# Side-chain replacements in a minibinder against a MoaD/ThiS family protein

The target is FIG038648, a bacterial protein of the MoaD and/or ThiS families.

Target sequence: MPKVKIPTPLRQYTGGESQVDVGGGTAGDALGNLATEYPDLKQHLYTGDGKLRSFVNVYKGDEDIRYLDGPDTEVGEGDELSIIPSIAGGRCL

Starting binder sequence: SRLEQLEFLMELLEHAREAIEAGGSKETYDNLIAWLNIFMDVFKDDKELVSILEELKSAVEAGDRRKTLETIEKLYEKARERYREELQ

Computed backbone of the complex, before any changes:
């Protein structure tokens, strides 16, 4: 199962876990499954209309998925996704 | 860890100040508000930090750029104080 790394201030919404194993064949599926598992996290990752908030960036390994296939980026066994927060577009924390 | 939470807040505040000084987009202010809500949860047991977080959120919502920058500095200095206390 792919693993999602959780940034520090959001770990309060995953029971303190810094990494969560999730199902899904794509980055979009994995994030959606994460949000389904952790409803309190969901409200901070997604707007009310179901879009990811603009401060949420997603990396597969060291690559921003925007430079891959976006939400359709394939993920599999042993792959690692990271939620990388920002304040303004392009600059990560 | 509380140290990691404070480090993250201080870094966020530095990036927010830089973005606002460079002109501050709607995206910058919206993202700052979203982060402030998250940090109110993180630091809910610290009434002094929460008070400053609320002050900053109010300044952003009012569109008060000068007050926003002043309160960012105030929050940064309080977070730095808490960081030093946590090291002891």

All structures and effects described here come from computation, not from experiment.

## Step 1: A34Q/D41F

On the binder's second helix, Ala34 rests against target Phe55, and Asp41 hydrogen-bonds to target Tyr13. With glutamine and phenylalanine in their places, predicted affinity falls.

Gln34 still meets Phe55, but Phe41 gives up the hydrogen bond and leans on target Gln12. Binder Ile38 also loses its hold on target Leu10 and Gln12. The missing polar contact may be to blame, though the replacements are not tested separately.

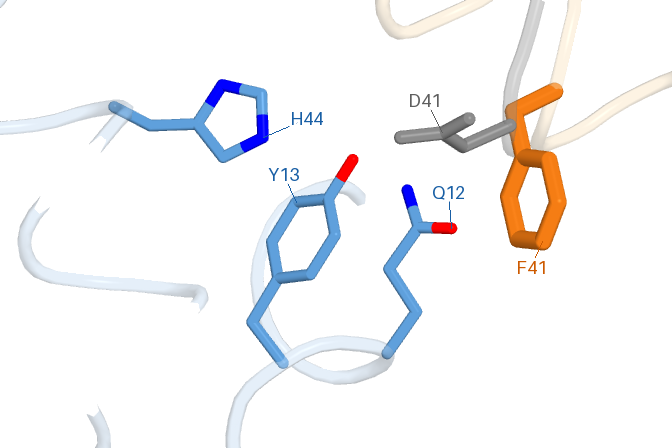
D41F near target Gln12, Tyr13 and His44, with the old side chain in gray, the new one in orange and target residues in blue. Throughout, dashed lines are the polar contacts of just the one model drawn; the text follows the consensus of the predictions, so the two can differ.

## Step 2: E4Y

Glu4, on the binder's first helix, only grazes target Thr8 and Arg11. A tyrosine here underperforms the starting design in silico.

Tyr4 brushes Thr8 alone, and the backbone hydrogen bond from binder Ile38 to target Gln12 disappears. Removing a negative charge near Arg11 plausibly costs some electrostatic attraction.

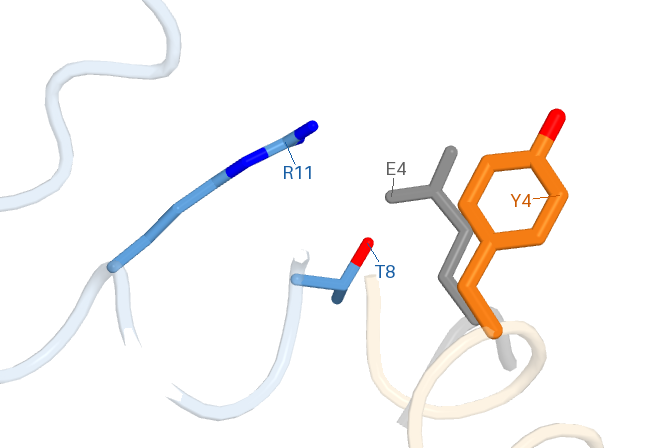
E4Y beside target Thr8 and Arg11.

## Step 3: N31H/A34Y

Binder Asn31 hydrogen-bonds to target Ser54 and the Ile87 backbone while lying against Phe55 and Ile87. It becomes histidine, and binder Ala34, also against Phe55, becomes tyrosine. The pair is predicted to impair binding.

His31 keeps the Ser54 bond and shifts its backbone bond to target Ala88, while Tyr34 reaches target His44 and Arg53. Elsewhere, binder His15, Glu27 and Ile38 lose contacts, so the larger rings may disturb how the helices sit.

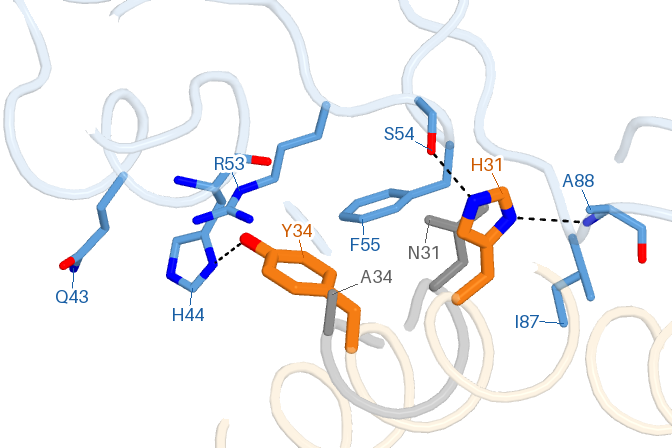
N31H/A34Y among target His44, Arg53, Ser54, Phe55, Ile87 and Ala88.

## Step 4: N31F/W35I

Phenylalanine replaces the binder's hydrogen-bonding Asn31. Isoleucine replaces Trp35, which covers target Pro9, Phe55 and Pro85 and bonds to the Ser86 backbone. Predicted affinity falls sharply.

The binder cannot be placed reliably on the target, leaving no new contacts to interpret. Neither new side chain can form hydrogen bonds, which may be part of the problem.

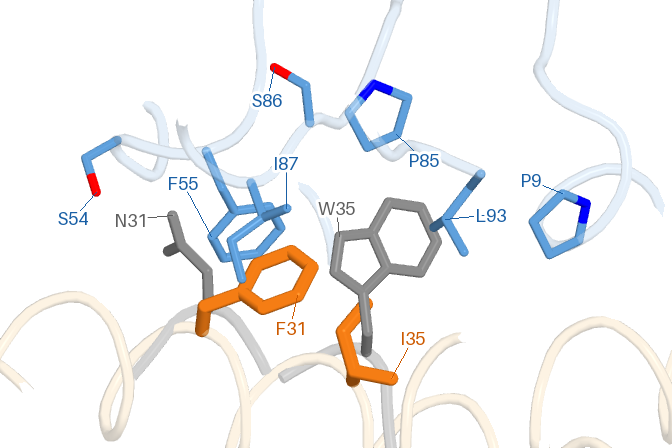
N31F/W35I with target Pro9, Ser54, Phe55, Pro85, Ser86 and Ile87.

## Step 5: Q5N

Binder Gln5 makes only glancing contact with target Thr8. Asparagine keeps the amide on a side chain one carbon shorter, and predicted affinity rises.

Asn5 lightly brushes target Thr8 and Pro9, too small a difference to explain the gain. This design becomes the baseline for further replacements.

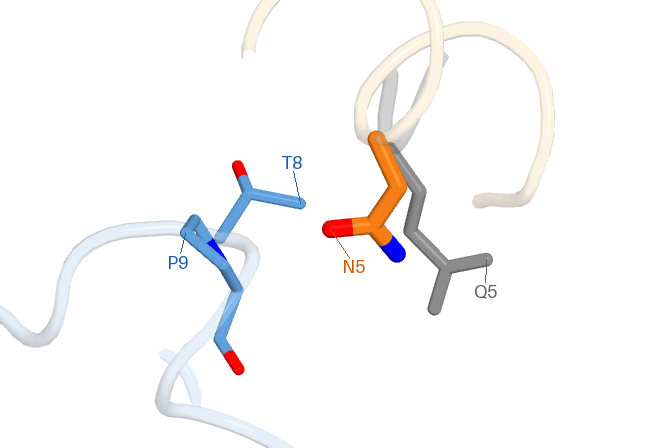
Q5N next to target Thr8 and Pro9.

## Step 6: H15E

His15, on the binder's first helix, lies against target Ile87. With glutamate there, the design is expected to be a much weaker binder than the baseline.

Glu15 actually adds contacts, touching target Ser86 and hydrogen-bonding to the backbone of Ile87 and Ala88. These may not repay the cost of stripping water from a carboxylate.

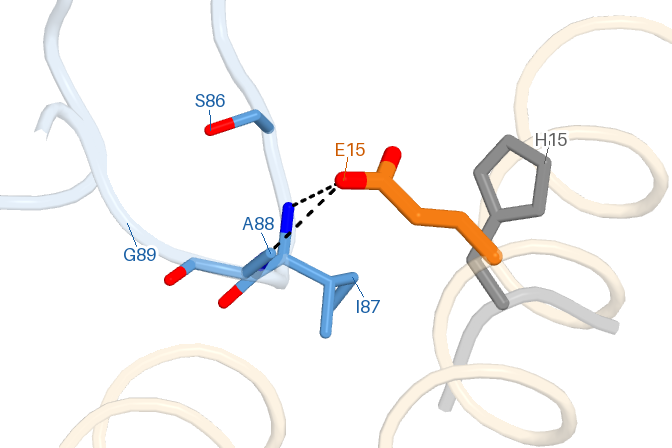
H15E along target Ser86, Ile87, Ala88 and Gly89.

## Step 7: E4Y

Tyrosine again replaces binder Glu4, which still skims target Thr8 and Arg11, this time with Asn5 next door. Predicted affinity is lower than the baseline's.

As before, Tyr4 retains only a faint contact with Thr8. The repeat supports the idea that an acid near Arg11 is useful even at the rim of the interface.

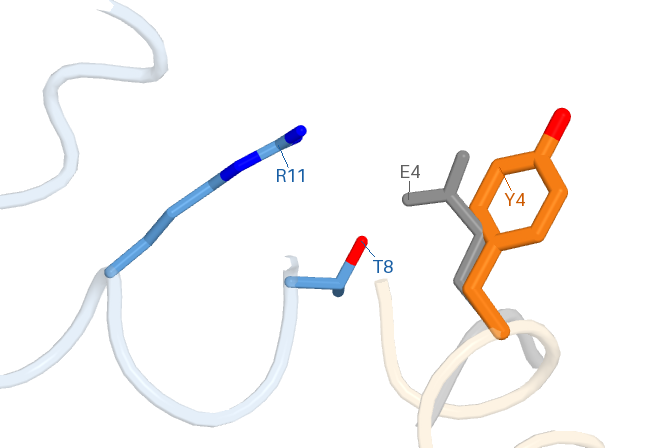
E4Y with target Thr8 and Arg11.

## Step 8: N31R

In the baseline, binder Asn31 hydrogen-bonds to target Ser54 and sits against Phe55. Arginine is predicted to impair binding severely.

Arg31 bonds to the Ser54 backbone and to target Ser86, and touches Phe55 and Ile87, while binder Ile38 loses its backbone bond to target Gln12. A long, charged side chain probably fits poorly where a compact amide sits between target loops.

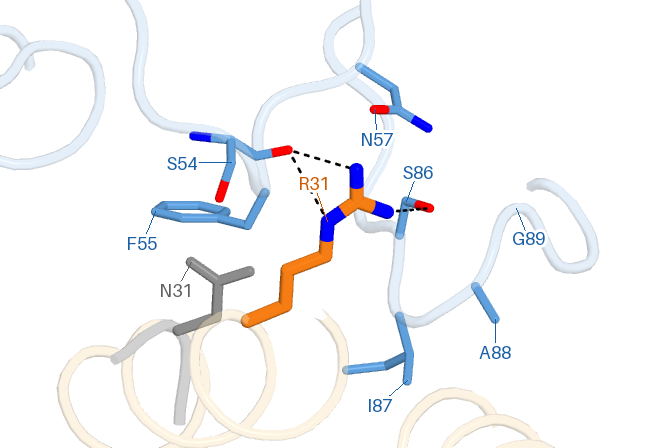
N31R amid target Ser54, Phe55, Ser86 and Ile87.

## Step 9: E27L

Glu27, on the binder's second helix, forms a hydrogen bond with target Ser54. The leucine variant underperforms in silico.

Leu27 still touches the serine but offers its hydroxyl no partner. A hydrophobic side chain seems a poor match for this polar spot.

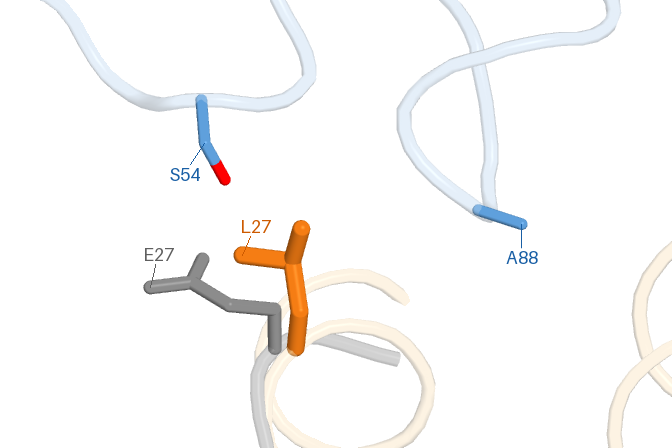
E27L near target Ser54 and Ala88.

## Step 10: W35L/Y83R

Binder Trp35 spans target Pro9, Phe55 and Pro85, whereas Tyr83, on the binder's fourth helix, has no lasting contact with the target. Changing them to leucine and arginine is predicted to improve binding.

Leu35 touches only Phe55, but its neighbors engage more: binder Asn31 bonds to the Phe55 backbone, and binder Ile38 now reaches that residue too. The smaller side chain may let the helix settle closer. Arg83 makes no consistent target contact, although its contribution cannot be excluded. Both replacements join the baseline.

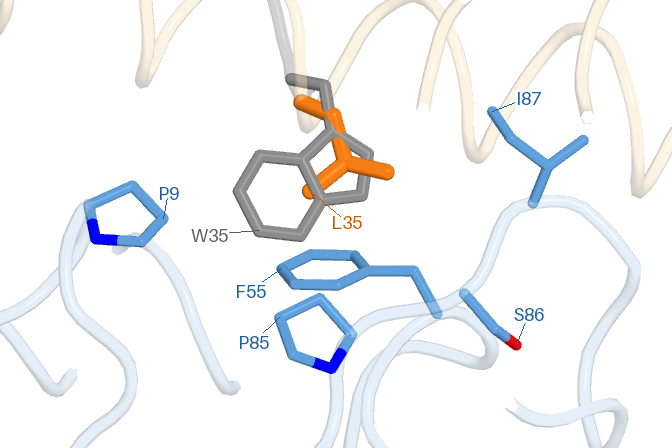
W35L facing target Pro9, Phe55, Pro85, Ser86 and Ile87.

## Step 11: L35Q/D41Q

Glutamine replaces both binder Leu35, which rests on target Phe55, and binder Asp41, which touches and hydrogen-bonds to target Tyr13. Predicted affinity is far lower.

No dependable bound arrangement emerges. A polar amide on a hydrophobic patch is a likely liability, but the change opposite Tyr13 could matter as well.

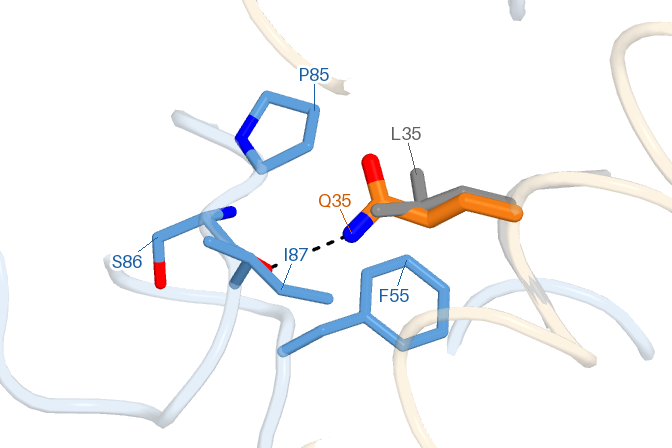
L35Q with target Phe55, Pro85, Ser86 and Ile87.

## Step 12: T28V

Binder Thr28 is just within reach of target Ile87. Valine has nearly the same shape, with a methyl in place of the hydroxyl. This variant outperforms the baseline in silico.

Val28 nestles against target Ile87 and Ala88, suggesting that a nonpolar group better suits this loop. The gain comes even though binder Glu27 loses its hydrogen bond to target Ser54, so that bond appears dispensable here. T28V is carried forward.

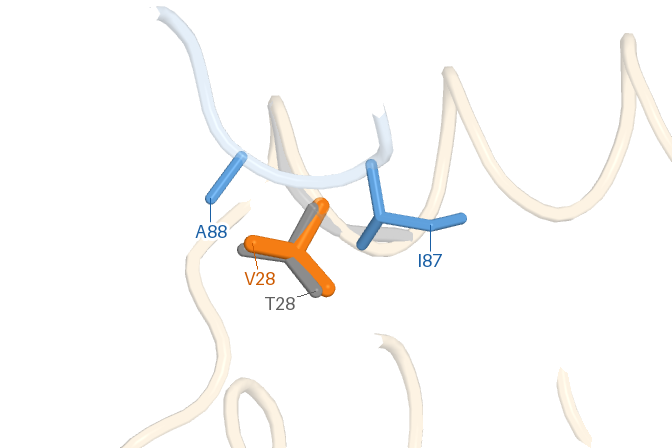
T28V beside target Ile87 and Ala88.

## Step 13: N5Q/H15Q

Binder Asn5 grazes target Thr8 and Pro9, and binder His15 now lies against target Arg91 and Leu93. When both become glutamine, predicted affinity falls.

Gln5 brushes only Thr8. Gln15 leaves Arg91 and Leu93 for target Ile87, bonding to its backbone, and binder Leu12 loses touch with Ile87. Either replacement could contribute, especially as one undoes step 5.

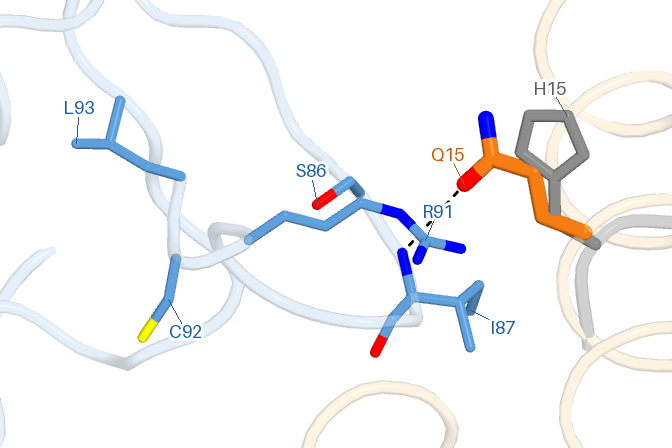
H15Q near target Ile87, Arg91 and Leu93.

## Step 14: E11R/A34G

Binder Glu11 leans on target Leu93, and binder Ala34 on target Phe55. With arginine and glycine at these positions, the design is expected to be a stronger binder.

Each new residue makes only marginal contact with the old partner, and binder Ile38 loses a contact with target Tyr13. These changes do not account for the result, and neither replacement can be credited alone. Both enter the baseline.

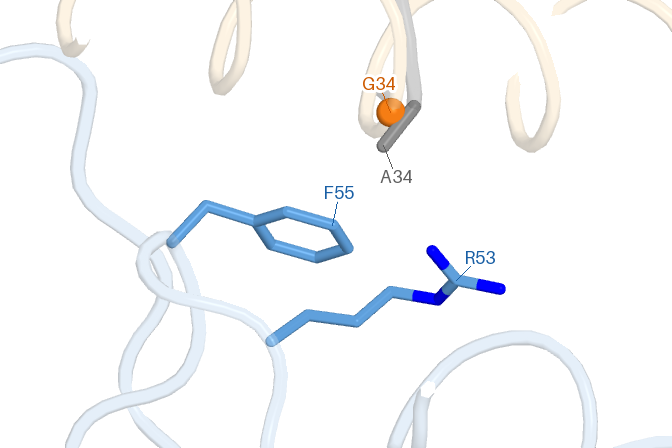
A34G opposite target Arg53 and Phe55.

## Step 15: N31Y/L35W

Binder Asn31 now hydrogen-bonds to target Ser54 and the backbones of Phe55 and Ile87, while binder Leu35 presses against Phe55 and Ile87. The variant with tyrosine and tryptophan underperforms by a wide margin in silico.

Tyr31 touches target Phe55, Ser86 and Ile87 without any of those hydrogen bonds. Trp35 turns to target Pro9, Pro85 and Leu93, and binder Leu32 parts from Ile87. Together, the bulky rings probably crowd the center of the interface.

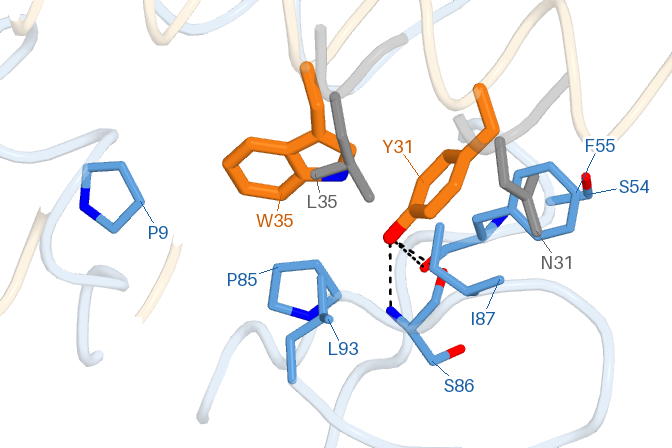
N31Y/L35W among target Pro9, Ser54, Phe55, Pro85, Ile87 and Leu93.

## Step 16: H15Q

Binder His15 contacts target Ile87, Arg91 and Leu93, with a hydrogen bond to Arg91. Glutamine, this time on its own, is predicted to impair binding.

Gln15 again touches Ile87 and bonds to its backbone, leaving the other partners behind. Binder Phe8 and Leu12 lose Leu93 too, which suggests that the histidine ring helps hold the target's tail against the first helix.

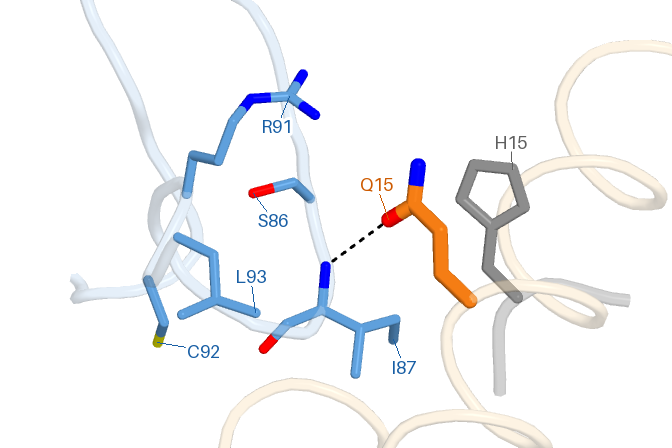
H15Q alongside target Ser86, Ile87, Arg91, Cys92 and Leu93.

## Step 17: N5Q/L35W

Two binder positions return to their starting residues: Asn5, at the edge of target Thr8 and Pro9, and Leu35, against target Phe55 and Ile87. Predicted affinity falls steeply.

Gln5 skims Thr8, and Trp35 recovers its original contacts. However, binder His15 no longer rests on target Ile87 and Arg91, and binder Glu18 loses a salt bridge to Arg91. Tryptophan may displace the target's tail, although N5Q could share the blame.

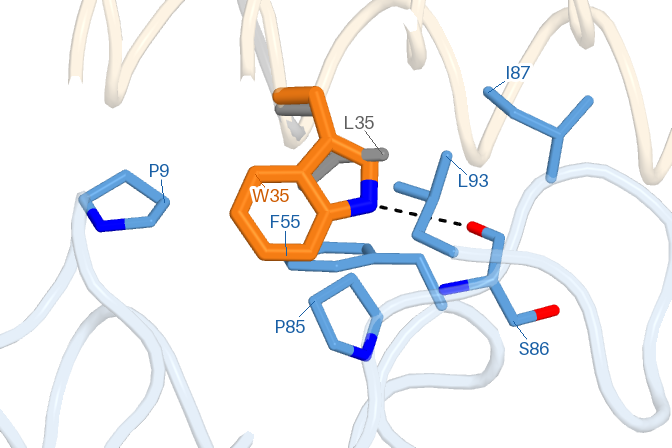
L35W with target Pro9, Phe55, Pro85, Ser86 and Ile87.

## Step 18: L35V

Binder Leu35, in contact with target Phe55 and Ile87, is shortened to valine. The result is expected to be a far weaker binder.

Val35 keeps Phe55 but misses Ile87. Binder Leu12 also separates from target Leu93, and binder His15 loses its packing against target Ile87 and Arg91. Hydrophobicity alone seems insufficient here without leucine's reach and shape.

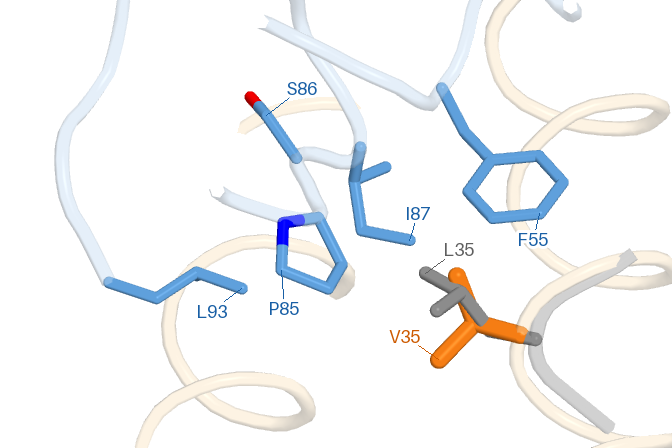
L35V near target Phe55, Ile87 and Leu93.

## The final design: Q5N/E11R/T28V/A34G/W35L/Y83R

The baseline from step 14 is the best design overall, with a confidently modelled interface and much higher predicted affinity than the start.

Final binder sequence: SRLENLEFLMRLLEHAREAIEAGGSKEVYDNLIGLLNIFMDVFKDDKELVSILEELKSAVEAGDRRKTLETIEKLYEKARERRREELQ

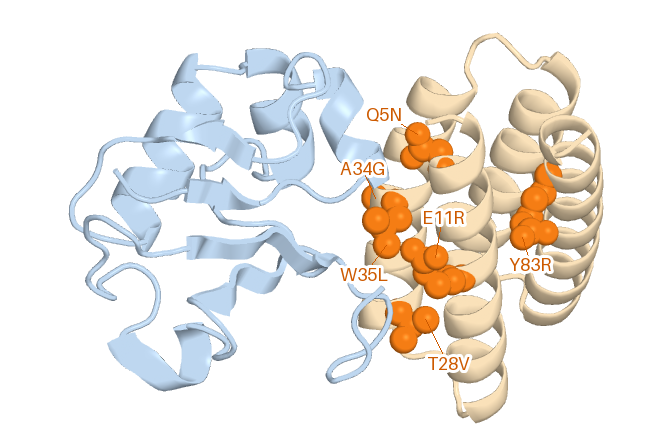
The final complex, with the target in pale blue, the binder in pale orange and side chains that differ from the start as orange spheres.

## What this target wants from a binder

The predictions favor a hydrophobic face built from two binder helices. On the first, Phe8 and Leu12 together cover target Pro9, Pro85, Ile87 and Leu93. On the second, Leu32 and Leu35 meet target Ile87, Leu35 and Ile38 meet target Phe55, and Ile38, Phe39 and Val42 gather around target Pro9. Leucine is favored at binder position 35: valine fares much worse, as do the combinations that introduce isoleucine, glutamine or tryptophan. At binder position 28, valine is preferred to threonine.

Around that face, the predictions favor specific polar side chains on the binder. Asn31 links target Ser54 to the backbones of Phe55 and Ile87. His15 and Glu18 hold target Arg91, and Asp41 pairs with target Tyr13. At the binder's rim, glutamates at 4 and 27 and asparagine at 5 do better than the alternatives tried. Binder Arg11, Gly34 and Arg83 arrive only in paired replacements, so their individual value is unknown.

The computed results argue against arginine or aromatic rings at binder position 31, glutamate or glutamine at 15, and trading the rim's acids for hydrophobic side chains. Several such replacements make new contacts while predicted affinity falls, so each is best judged by its effect on the whole interface.